The target was the bacterial crossover junction endodeoxyribonuclease RuvC: MIILGIDPGLSLTGWGVVEAFSRDKVNPLQYGCIKTMPSVPLIQRLQTINTKLQSVIDKYKPEVASIEELFFFKATKSIAAVGQTRGAIILTASLNKIPLFEYNPKSVKTALTGYGSADKYQMQRIVKTFLRLKEIPKPDDAADALAIAVCHVNTINWNANNNNNASVFLKNKVFKESAKPNLLKKLFSL

The starting design was a 65-residue minibinder: DDDEFDNASDDDADSPQGLLVVVGMKSFIASVRRQARARGATRLSADDKAYLRSRHRLLRSVFLQ

The site on the target comprised helical residues T110 to T113, Q122, R125, I126, T129, F130 and N154, together with loop residues R23, D24, G114, Y115 and N159. The binder met it with two helices, the first lying against the stretch from A111 to Y115 and the second reaching from R23 across to R125 and I126. All structures and effects described here are computed predictions, not measurements, and real binding may differ.

The first step was V23T, in the binder's first helix, and predicted binding was essentially unchanged. Valine had rested against the target's Y115, whereas threonine, similar in shape but more polar, only grazed Y115 and G114. The pose shifted, and the binder's Q35 exchanged a hydrogen bond to the target's R23 for contact with W158. The swap was not kept.

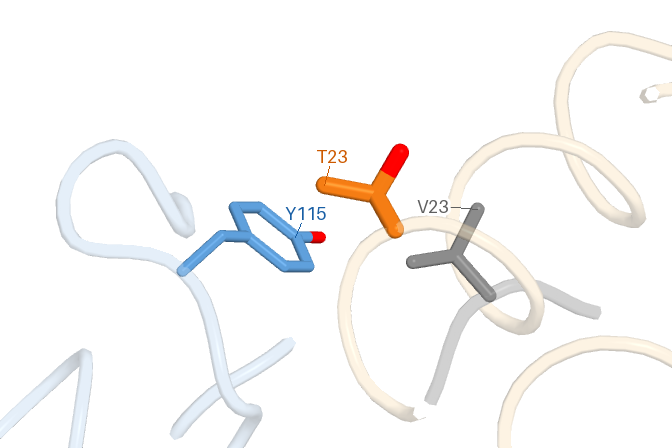
V23T beside the target's Y115, with the old side chain in gray, the new one in orange and target residues in blue. Dashes in these pictures mark polar contacts in a single prediction; the discussion ignores those that don't recur across predictions.

With R55F in its second helix, the binder was predicted to fall far short of the working design. Arginine had made hydrogen bonds to the target's N154 and to the backbone of A111 and L112. A phenyl ring can donate none of these, which may be why the variant could not be placed with confidence. Arginine stayed.

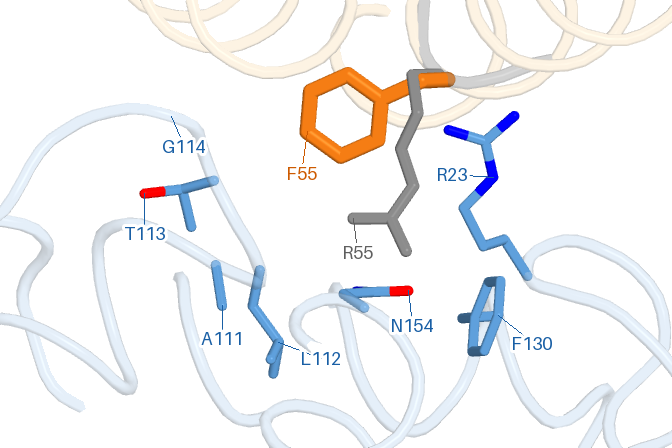
R55F overlaid on the earlier pose, near the target's A111, L112 and N154.

The next variant carried S54A, also in the second helix, and its predicted affinity was maintained. Serine and alanine alike only brushed the target's D24, so the hydroxyl appeared to contribute little. The working design remained as it was.

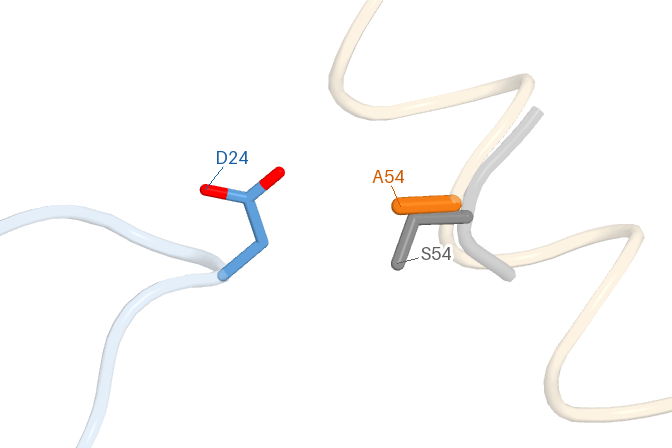
S54A next to the target's D24.

When S54A was combined with V62A, the working design was outperformed in predicted binding. The binder's A54 now settled against D24 on the target. Position 62 kept its backbone hydrogen bond to R125, while its packing moved from R125 and I126 to I126 and T129, and the neighboring binder residue F63 left Y115 and gained I126. Since S54A alone had been neutral, the gain probably came from V62A or from the pairing, with the smaller side chain perhaps letting the helix sit more snugly. Both swaps were carried forward.

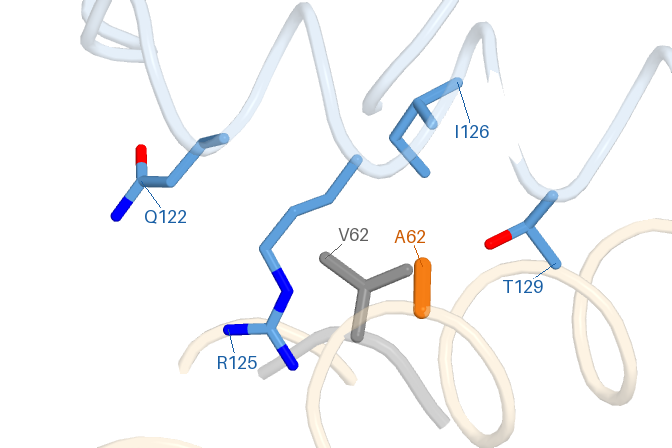
V62A among the target's Q122, R125, I126 and T129.

V23T was then tried in this new background, and predicted binding again stayed about level. This time threonine lay against the target's Y115 just as valine did. The position seemed to accept either side chain, and valine was retained.

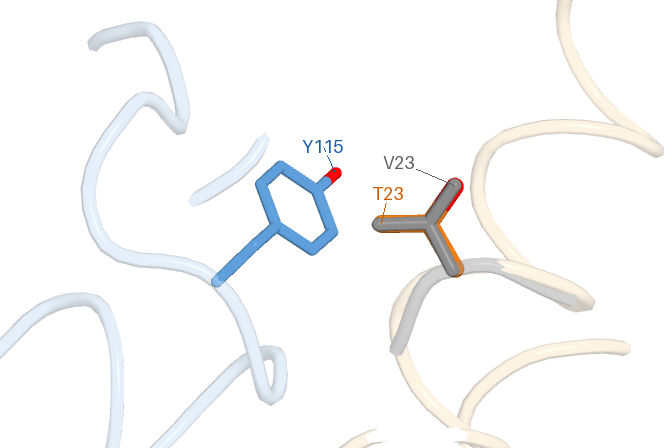
V23T in the updated design, beside the target's Y115.

With A54S and L58E together, the binder was expected to underperform the working design by a wide margin. Serine at 54 still contacted the target's D24. Leucine at 58 had covered I126, T129 and F130, but glutamate lost I126, and the binder's F63 lost it too. Because serine and alanine had earlier been interchangeable at 54, the likelier cause was L58E, which put a charge on a largely hydrophobic patch. Neither swap was kept.

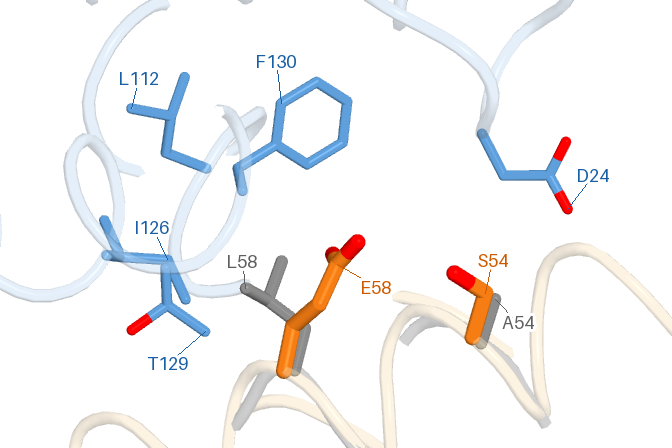
L58E and A54S, with the target's D24, L112, I126, T129 and F130.

The R55W variant's predicted affinity dropped sharply. In the working design, arginine donated hydrogen bonds to the target's N154 and the backbone of A111, while with tryptophan no reliable pose emerged. A bulky, uncharged ring was presumably a poor substitute for a flexible, charged side chain, and the swap was discarded.

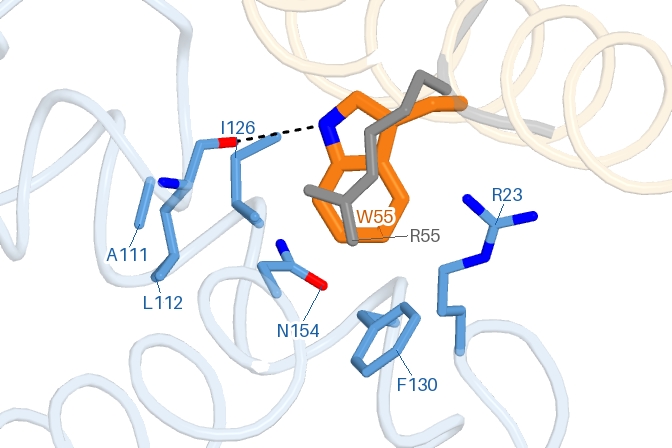
R55W overlaid with the original arginine, near the target's A111, L112, F130 and N154.

After D47S, the working design was about matched in predicted binding. The binder's aspartate had leaned on N159 in a target loop, and the shorter serine made only glancing contact with N159 and R23. That contact evidently mattered little, and D47 was left in place.

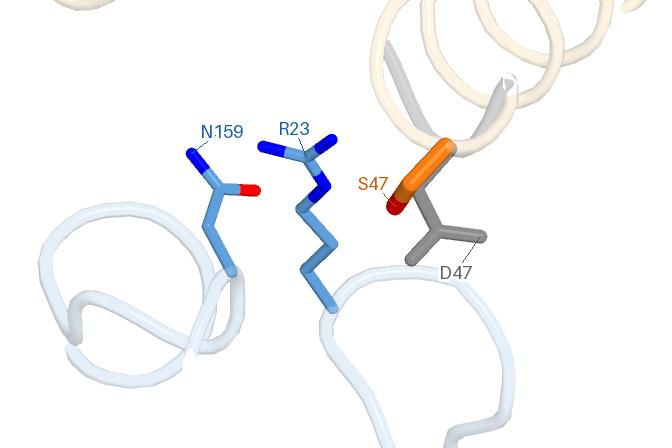
D47S near the target's R23 and N159.

Predicted binding after R55K was roughly unchanged. Lysine only skimmed the target's A111 and N154, without arginine's hydrogen bonds, and the binder's A54 lost its packing on D24. That lysine was tolerated where the aromatic residues were not suggested that positive charge mattered more than those particular bonds. The working design kept arginine.

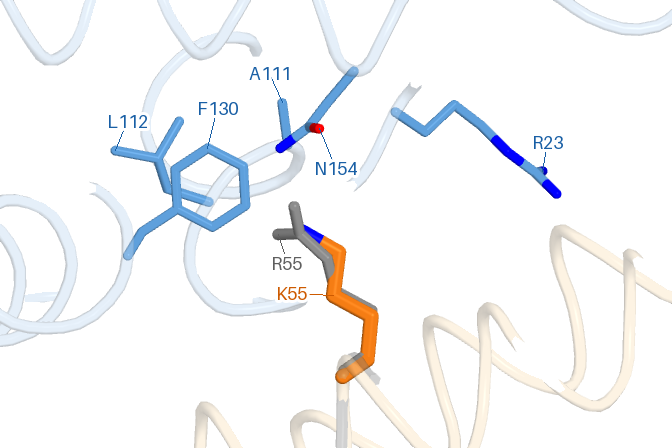
R55K near the target's R23, A111, L112, F130 and N154.

With L58F included, the binder was predicted to trail the working design badly. Leucine had contacted the target's I126, T129 and F130, but phenylalanine reached only F130, and the binder's F63 again lost I126. Hydrophobicity alone was apparently not enough, and the flat ring probably fitted the patch less well than branched leucine. The swap was dropped.

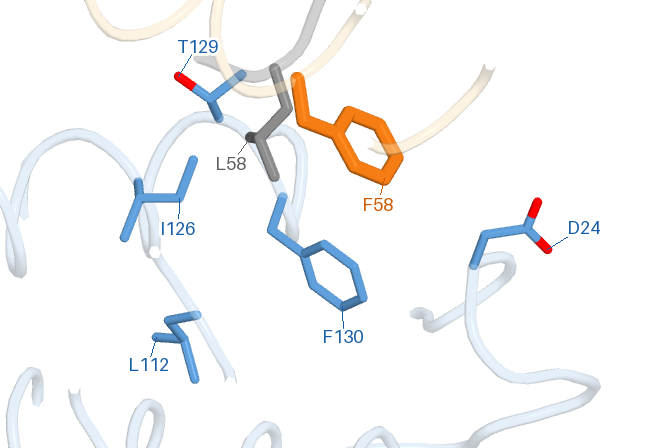
L58F with the target's L112, I126, T129 and F130.

The Y51W variant's predicted affinity increased. Both tyrosine and tryptophan, on the binder's second helix, packed against the target's R23, and the only other change was the loss of the hydrogen bond from the binder's R55 to N154. The contacts therefore did not explain the gain, although a broader ring can offer an arginine more surface for stacking and cation–π attraction. Y51W joined the working design.

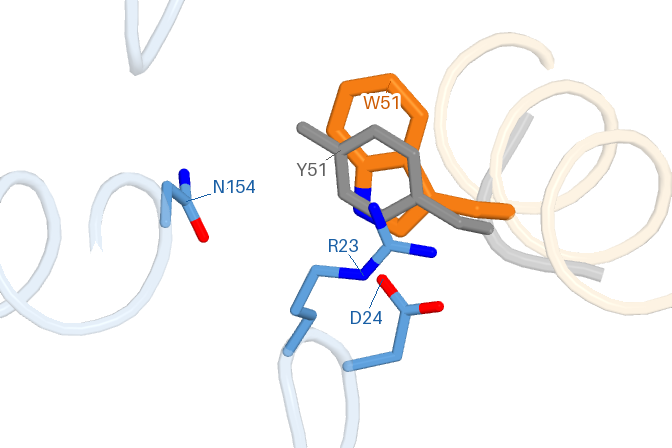
Y51W beside the target's R23, D24 and N154.

Against R55M, the working design remained by far the better predicted binder. Arginine had still been hydrogen bonded to the target's A111 backbone, whereas the methionine variant had no dependable placement. Methionine is long and flexible like lysine but neutral, so this result strengthened the inference that the position needed a positive charge. Arginine was retained.

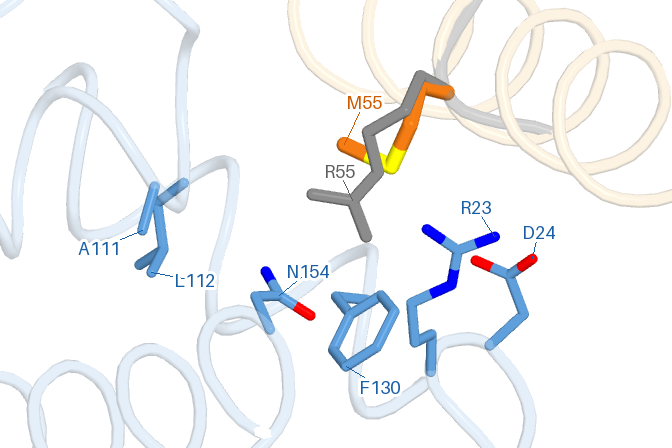
R55M superimposed on the earlier pose, near the target's R23, D24, A111 and N154.

Predicted binding improved after S27G, in the first helix. Serine had packed on the target's G114 and hydrogen bonded to its backbone, while glycine made only faint contact there. The adjacent binder residue F28, however, gained packing on L112. Removing the side chain may have let the helix approach the target more closely, outweighing the lost bond. S27G was carried forward.

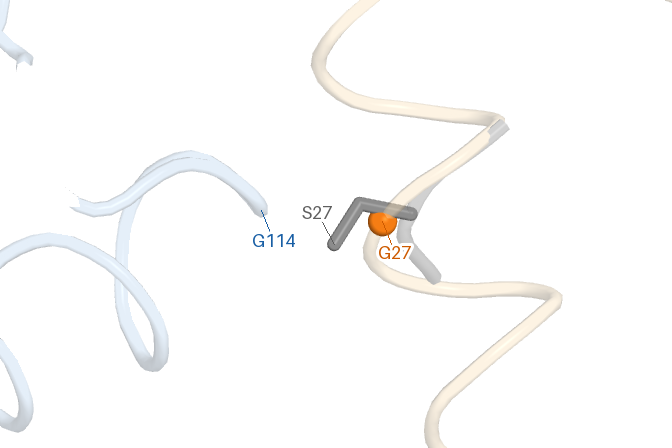
S27G opposite the target's G114.

With A62E, the binder was expected to bind far more weakly than the working design. Glutamate preserved alanine's packing on the target's R125, I126 and T129, and even added a salt bridge to R125 and a hydrogen bond to T129. Yet the backbone hydrogen bond to R125 disappeared, as did contact between the binder's L20 and Q122. The new polar bonds probably could not repay the cost of crowding and desolvating a charged side chain here. Alanine stayed.

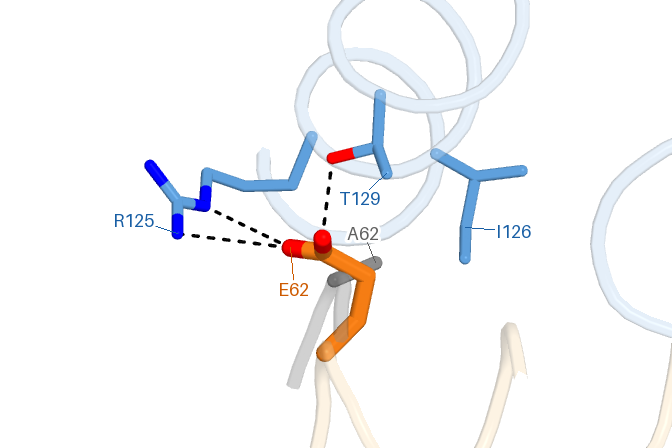
A62E among the target's R125, I126 and T129.

For the variant carrying G24V and G27T, predicted affinity fell steeply. The binder's G24 had lain in light contact with the target's T113, G114 and Y115, and G27 with G114. With both replaced, no trustworthy pose was found. The branched side chains plausibly obstructed the close approach of the first helix, though neither swap could be blamed individually. Both were rejected.

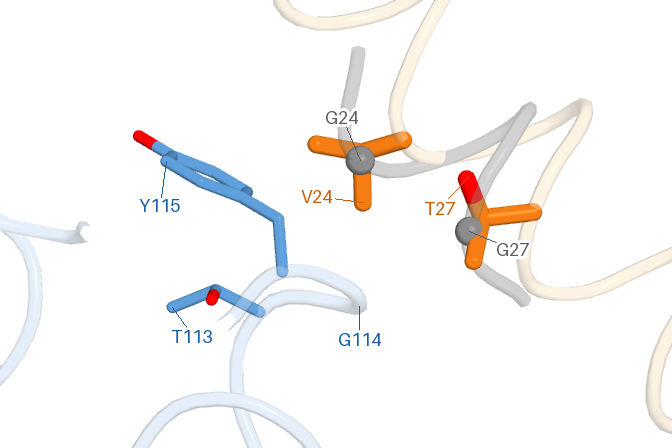
G24V and G27T beside the target's T113, G114 and Y115.

The best design overall thus carried S27G, Y51W, S54A and V62A. It was predicted to bind far better than the starting design, with a confidently modelled interface.

Its sequence was: DDDEFDNASDDDADSPQGLLVVVGMKGFIASVRRQARARGATRLSADDKAWLRARHRLLRSAFLQ

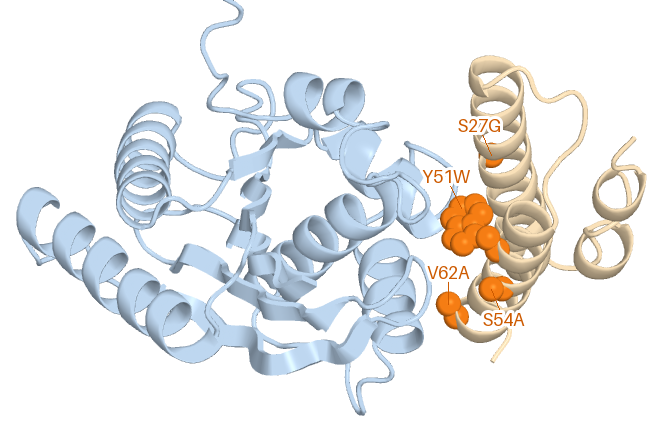
The final complex, with the target in pale blue, the binder in pale orange and side chains that differ from the start as orange spheres.

Taken together, the predictions favored a second helix with leucine at binder position 58, covering the target's I126, T129 and F130, and a small alanine at 62, its backbone bonded to R125. They favored tryptophan at 51 against the target's R23 and a positive side chain at 55, where arginine ended in a salt bridge with the target's D24. On the first helix, they favored glycine at 27, and probably at 24, facing the G114 loop. The binder's L20, F28, L59 and F63 supplied further packing but were never varied, while positions 23, 47 and 54 tolerated the modest swaps tried. The choices to avoid, by these predictions, were an uncharged residue at 55, an aromatic ring or probably an acid at 58, glutamate at 62, and branched side chains at 24 and 27 together.